Q: One glutamate on a loop of the target sits among three positively charged side chains of the binder. The target is a DUF5666 domain-containing protein from Acinetobacter, and the binder is an antibody Fv.

Target sequence: MKFLNLLAVISMLSMSSAYAATLNVKMKKNTQWGEESAQLVTDKGLISIYALELTKKQANDLNTLKKGNCVQIKAKDQTLEKSEGVISIMEFESAKTVKCK

Starting design: VH: QVQLQQSGPRLVRPSQTLSLTCAISGDSVSRFMVAWSWIRQSPSRGLEWLGRTFYRSRWRNDYAVSVKSRITVNPDTSRNQFTLQLNSVTPEDTALYYCARKVIGNGPLDIWGQGTLVTVSS VL: QSALTQPASVSGSPGQSITISCTGTSSDLENFKYVSWYQQHPDKAPKVLLYEVSKRASGVSSRFSGSKSGNTASLTISGLQAEDQADYHCSSRLNSHSYVFGGGTKLTVL

How should I read the comparisons?

A: Every structure and binding effect here is inferred by computation, not measured. Each step is compared with the working design, the best so far. Binder residues are marked heavy or light, and unmarked residues are the target's. Numbering is sequential along each chain and follows no antibody scheme.

Q: After heavy G105Y, does the antibody bind more or less avidly?

A: More avidly, the prediction suggests. This CDR-H3 glycine offers only a backbone hydrogen bond to S37. Tyrosine bonds through its backbone to Q39 instead and rests against S48 and V86, probably covering surface that glycine leaves bare. Heavy F32 also gains contact with E81, and light E52 with G34. The swap is kept.

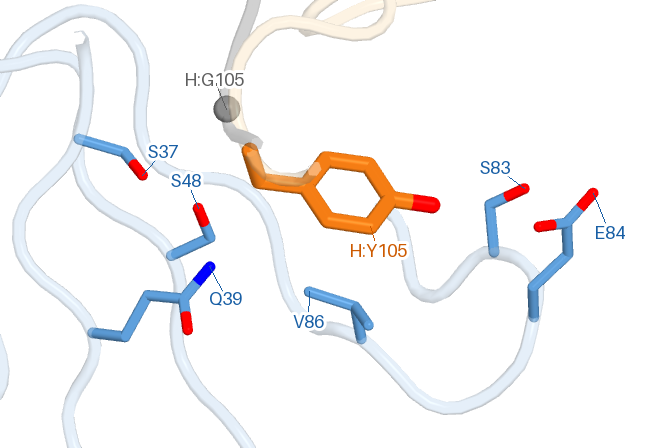
Heavy G105Y near S37, Q39, S48 and V86, with the old side chain gray, the new one orange and target residues blue. Only one of the repeated predictions is pictured each time, with dashes for its possible hydrogen bonds; the discussion ignores those that don't recur across predictions.

Q: Does heavy R56N + heavy I104V + light Y34Q give the target a stronger partner?

A: No, a far weaker one is predicted. In the working design, heavy R56 forms salt bridges with E53 and E91, heavy I104 lies against E36 and Y50, and light Y34 hydrogen-bonds to the W33 backbone. The variant cannot be placed reliably, so which contacts fail is unclear.

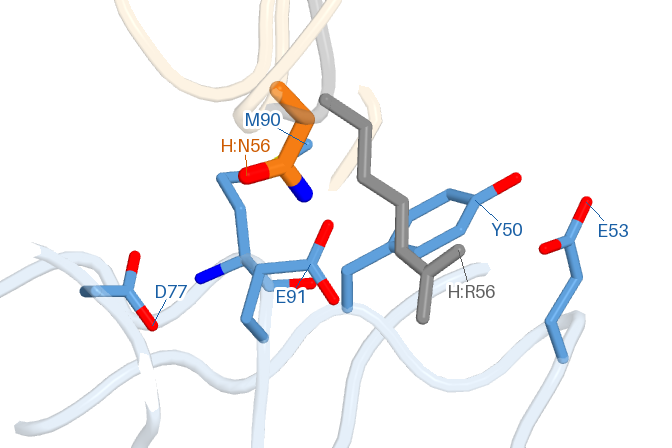
Heavy R56N laid onto the earlier pose, near Y50, E53, M90 and E91.

Q: True or false: heavy Y55V + heavy I104K + light Y34S binds about as well as the working design?

A: False; computed binding is far worse, with no dependable pose. Heavy Y55 only grazes M90 beforehand, whereas the other two make close contacts. Putting a charge beside Y50 and removing the ring against G34 and E35 could both contribute.

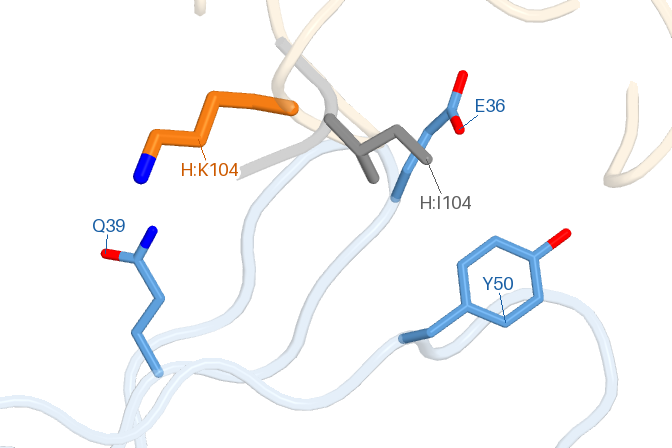
Heavy I104K laid onto the earlier pose, near E36, Q39 and Y50.

Q: How would you rate heavy I104L alone?

A: Most likely very harmful, by prediction. Isoleucine fits against E36 and Y50, while leucine merely brushes E35 and E36. The pose shifts, taking heavy M33 off S48 and Y50 and heavy F32 off E81. The two side chains match in size and differ in branching, so shape appears to matter here.

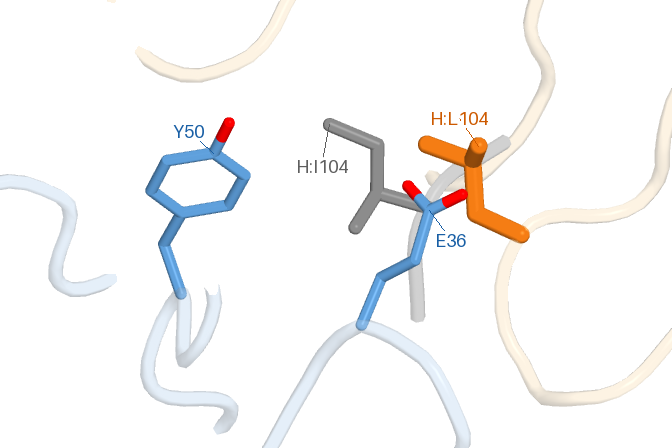
Heavy I104L beside E36 and Y50.

Q: With heavy F32S + heavy Y105L, is binding more or less avid?

A: More avid in the model, and both swaps carry forward. The CDR-H1 serine keeps contact with E81 and adds a backbone hydrogen bond to it. Leucine loses the tyrosine's hold on Q39, S48 and V86. The serine's gain may outweigh that loss, but the effects are not separated.

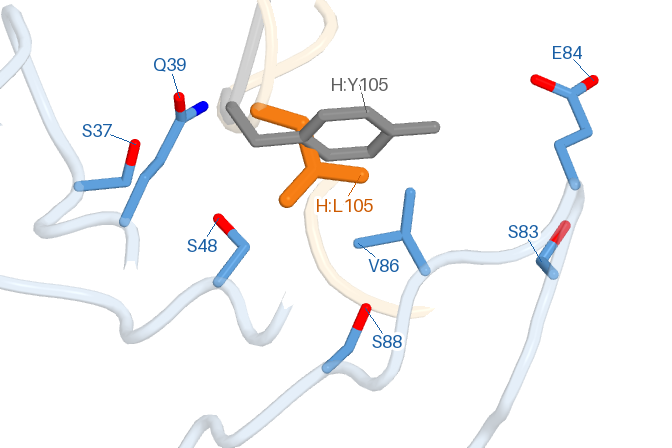
Heavy Y105L near Q39, S48 and V86.

Q: Would heavy S32T + heavy M33I make a stronger partner?

A: No, an equivalent one is expected, so the working design stays. Threonine still hydrogen-bonds to E81. Methionine spans S48, Y50, S88 and M90, whereas isoleucine only skims E81 and S88. The contacts don't explain why that costs so little.

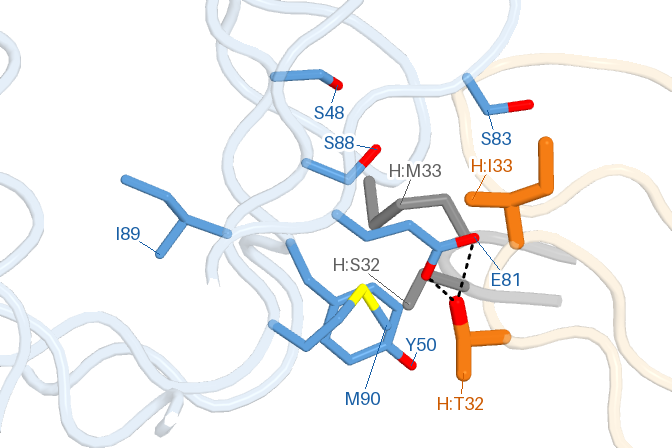
Heavy S32T + heavy M33I near Y50, E81, S88 and M90.

Q: Suppose I claim that heavy S32R + heavy L105Y leaves binding about equal. True or false?

A: False; it is predicted to bind better and becomes the working design. Arginine keeps the backbone bond to E81 and also reaches M90. Tyrosine recovers its bond to Q39 and its packing against S48 and V86. Either gain could be responsible.

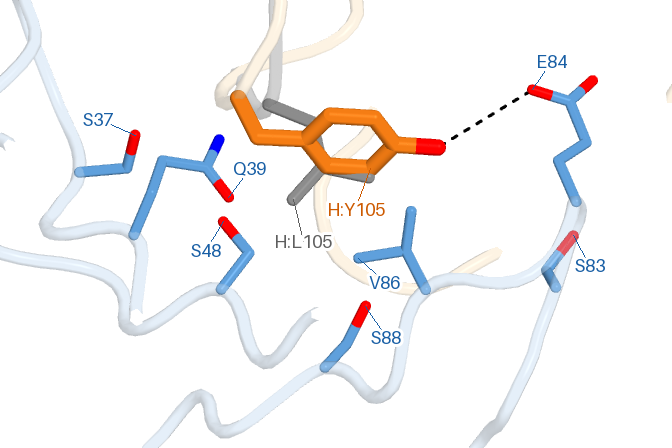
Heavy L105Y near Q39, S48 and V86.

Q: What is your rating of heavy R31K + heavy G107N + light Y34Q?

A: Probably very harmful, as modelled. Lysine keeps the salt bridge to E84 but leaves S83. Asparagine presses on E35, which glycine hardly reaches. Glutamine also touches E35, but lacks the tyrosine's W33 bond and G34 contact. Heavy R32 meanwhile trades E81 for D77, so the damage may have several sources.

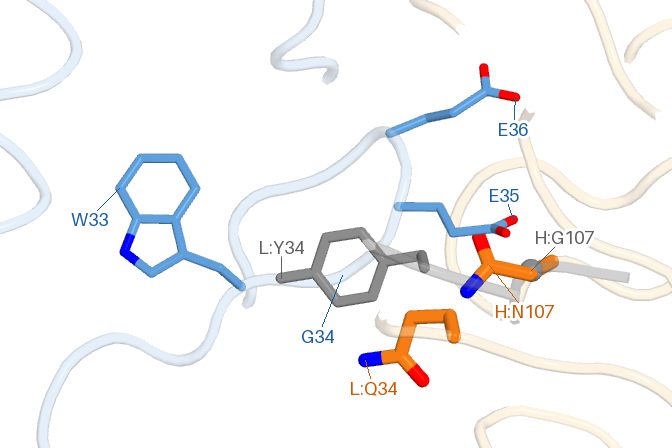
Light Y34Q + heavy G107N beside W33, G34, E35 and E36.

Q: After heavy K102S + heavy I104R, does it bind more or less avidly?

A: Far less avidly, it seems, and the prediction yields no trustworthy pose. Heavy K102 normally pairs with both E35 and E36, salt bridges that serine cannot make. Arginine supplies a charge two positions along, but probably fits poorly where isoleucine meets E36 and Y50.

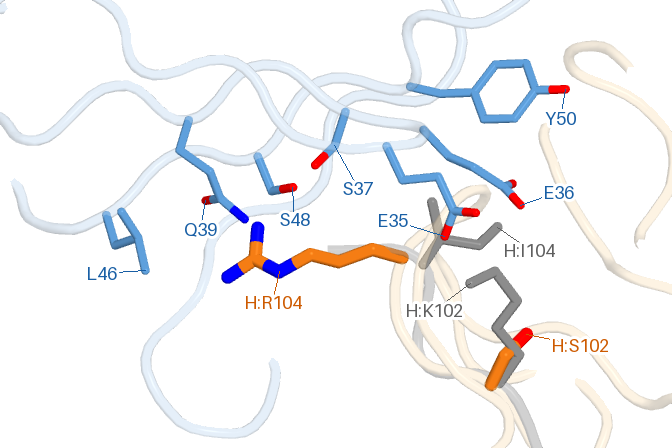
Heavy K102S + heavy I104R laid onto the earlier pose, near E35, E36 and Y50.

Q: Does heavy K102A by itself give the target a stronger partner?

A: No, a weaker one is computed. Alanine loses both salt bridges and makes no lasting contact. Light R93 picks up E35 and heavy M33 touches I49, apparently without making up the difference. This suggests that the acidic pair benefits from the lysine's charge and reach.

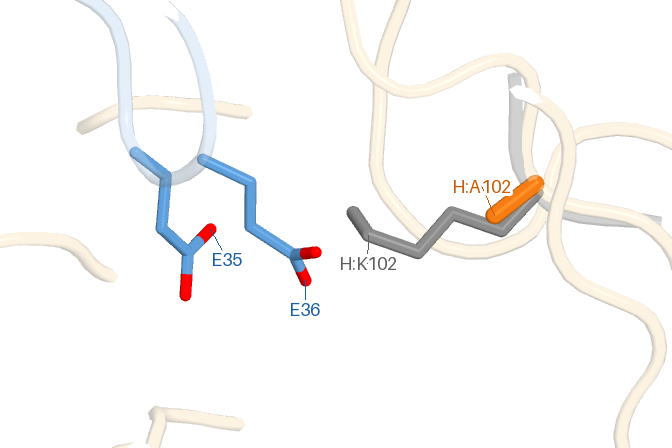
Heavy K102A beside E35 and E36.

Q: Heavy R31N + heavy Y105V and the working design bind about equally: true or false?

A: False; the variant's predicted binding is far worse. Asparagine gives up S83 and the E84 salt bridge, while valine touches Q39 but misses S48 and V86. The pose moves, and heavy R32 and heavy M33 lose contacts too. Shortening both side chains may remove support along this edge of the site.

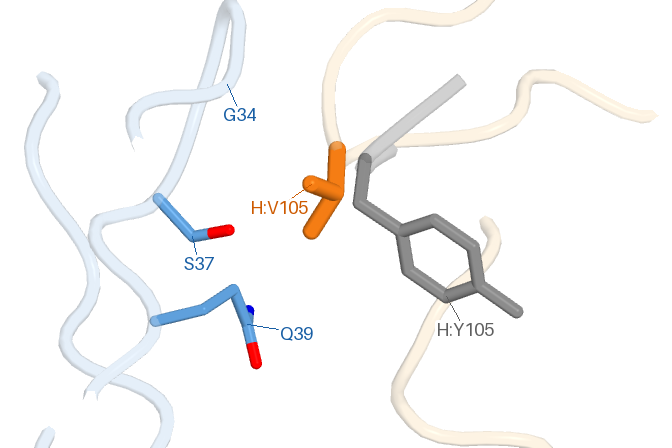
Heavy Y105V near G34, S37 and Q39, with the old binder laid onto the new pose.

Q: Rate heavy R56N + heavy R60I + light E52H for its effect on binding.

A: Very harmful is the expectation. Histidine preserves the glutamate's contacts with G34 and the E35 backbone. The two CDR-H2 swaps remove that loop's salt bridges to E53 and E91, leaving asparagine against M90 alone. Those losses look the likelier cause, though heavy R32 also loses its bond to E81.

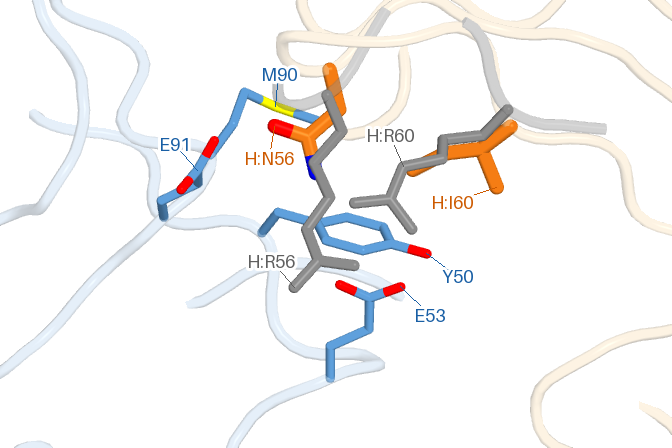
Heavy R56N + heavy R60I near Y50, E53, M90 and E91.

Q: Is binding more or less avid after heavy R31H + heavy K102Y + light R93H?

A: Much less avid, by computation. The original side chains form salt bridges with E84, E35 and E36, and their replacements are mostly uncharged at neutral pH. Lost attraction to an acidic surface is plausible, but there is no reliable structure to check it against.

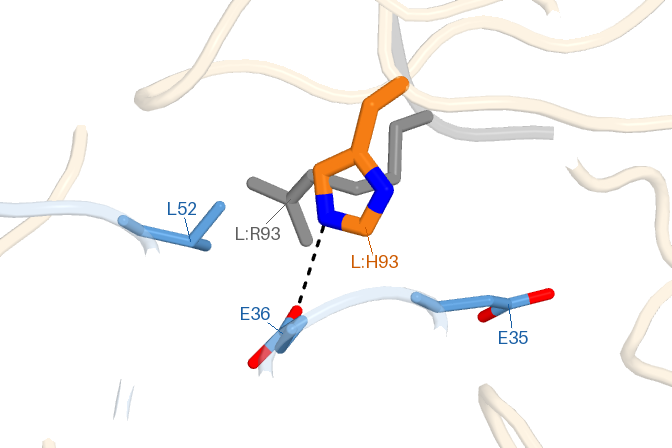
Light R93H near E35, E36 and L52.

Q: Is heavy R56I + heavy K102Y + heavy I104F a stronger partner than the working design?

A: No, it is modelled as weaker. Isoleucine still lies against Y50, M90 and E91, tyrosine hydrogen-bonds to E35 and E36, and phenylalanine adds M90 contact and a backbone bond to S37. The salt bridges of heavy R56 and heavy K102 are gone, however, and the new contacts may not repay their combined loss.

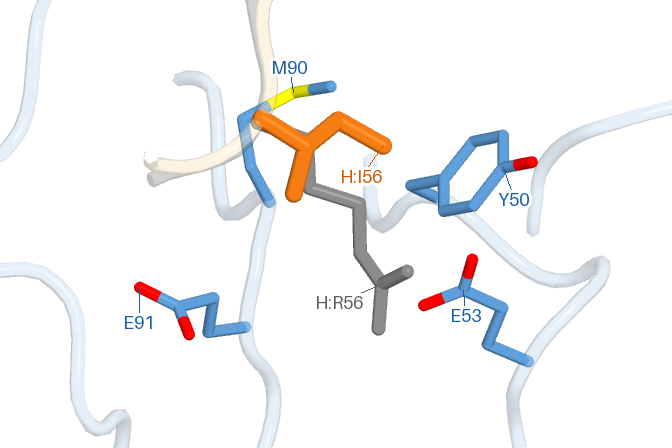
Heavy R56I near Y50, E53, M90 and E91.

Q: True or false: heavy R31W makes little difference to binding?

A: False; binding is expected to be far worse, and the pose is uncertain. Arginine touches S83 and pairs with E84. Tryptophan cannot form that salt bridge, and its rigid bulk may suit this target loop poorly.

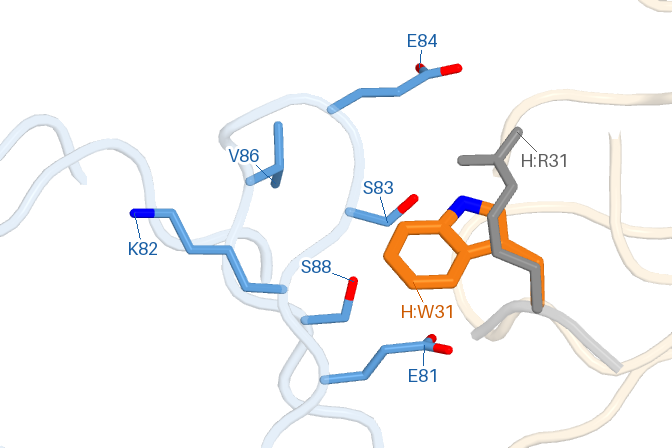
Heavy R31W laid onto the earlier pose, near E81, S83 and E84.

Q: How does heavy R56I rate on its own?

A: Most likely neutral, by prediction, and it is not kept. Isoleucine holds on to Y50 and M90 while losing the E53 and E91 salt bridges. Nearby, heavy R32 bonds to T79 instead of E81, heavy Y55 gains M90, and heavy F54 leaves Y50. Nonpolar contact may be enough here, which hints that the other swaps cause the decline when this one comes with heavy K102Y + heavy I104F.

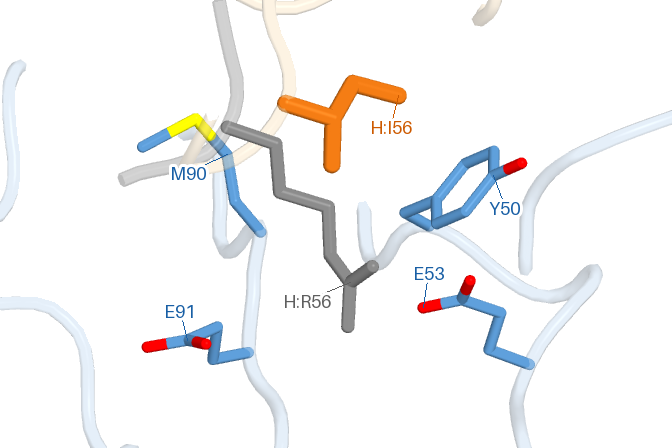
Heavy R56I beside Y50, E53, M90 and E91.

Q: Does heavy R31K + heavy I104P bind more or less avidly?

A: Far less avidly in the prediction, with no settled placement. Lysine retains the charge that pairs with E84, though with less reach. Proline restricts the backbone and could bend CDR-H3 away from E36 and Y50. Neither can be blamed alone.

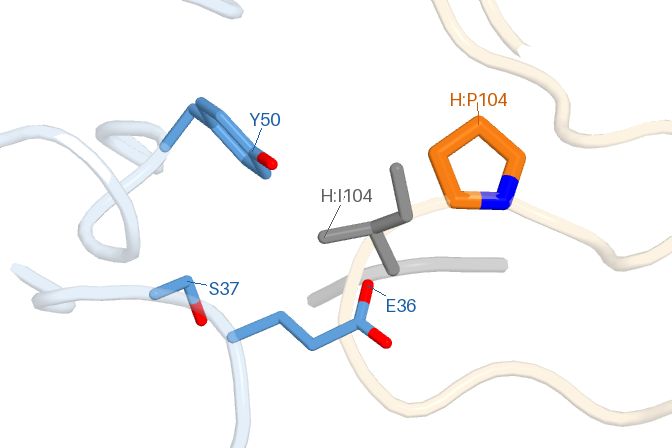
Heavy I104P laid onto the earlier pose, near E36, S37 and Y50.

Q: Does the target get a stronger partner from heavy R32S + heavy P108G + light Y99N?

A: Yes, a stronger one is predicted, and all three swaps are kept. Serine holds E81 but lets go of M90. Heavy position 108 makes no stable contact either way, and asparagine drops the tyrosine's contacts with E35 and E36. Elsewhere, heavy F54 gains packing against M90 and light E52 against E35, while heavy K102 sits less closely on E36. These contacts don't readily explain the improvement.

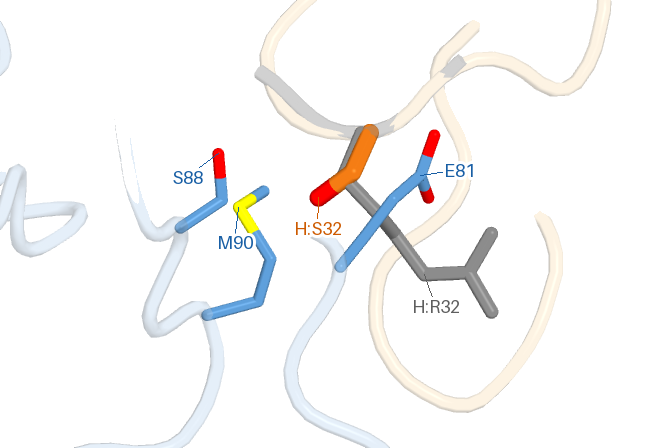
Heavy R32S near E81, S88 and M90.

Q: Which design ranks best overall?

A: That last one, with predicted binding far better than the start's and a confidently modelled interface. Its net changes are heavy F32S + heavy G105Y + heavy P108G + light Y99N.

Final design: VH: QVQLQQSGPRLVRPSQTLSLTCAISGDSVSRSMVAWSWIRQSPSRGLEWLGRTFYRSRWRNDYAVSVKSRITVNPDTSRNQFTLQLNSVTPEDTALYYCARKVIYNGGLDIWGQGTLVTVSS VL: QSALTQPASVSGSPGQSITISCTGTSSDLENFKYVSWYQQHPDKAPKVLLYEVSKRASGVSSRFSGSKSGNTASLTISGLQAEDQADYHCSSRLNSHSNVFGGGTKLTVL

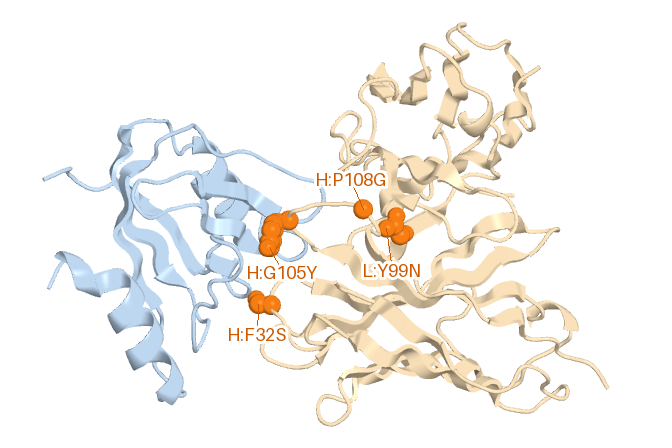
The whole final complex, with the target pale blue, the binder pale orange and side chains that differ from the start as orange spheres.

Q: So what does this target want from a binder?

A: The predictions favor positive charge around E35 and E36, supplied by heavy K102, heavy R52 and light R93. Light Y34 and light E52 hydrogen-bond to the same loop's backbone. On the neighboring strands, they favor isoleucine at heavy 104 against Y50 and tyrosine at heavy 105 reaching across S48 to V86.

Heavy M33, heavy F54 and heavy R56 cover Y50 and M90, while heavy S57 and heavy R60 engage E91. There is some latitude here, since isoleucine appears tolerated at heavy 33 or heavy 56. At heavy 32, both serine and arginine allow a backbone bond to E81.

The predictions argue against reshaping heavy I104, even to leucine, removing the charge of heavy K102, or putting tryptophan at heavy 31. Every variant that replaces heavy R31, light Y34, or heavy R56 and heavy R60 together fares far worse, so those are best retained too. That evidence comes mostly from combined swaps, however, and heavy R31 is not among the final design's steady contacts.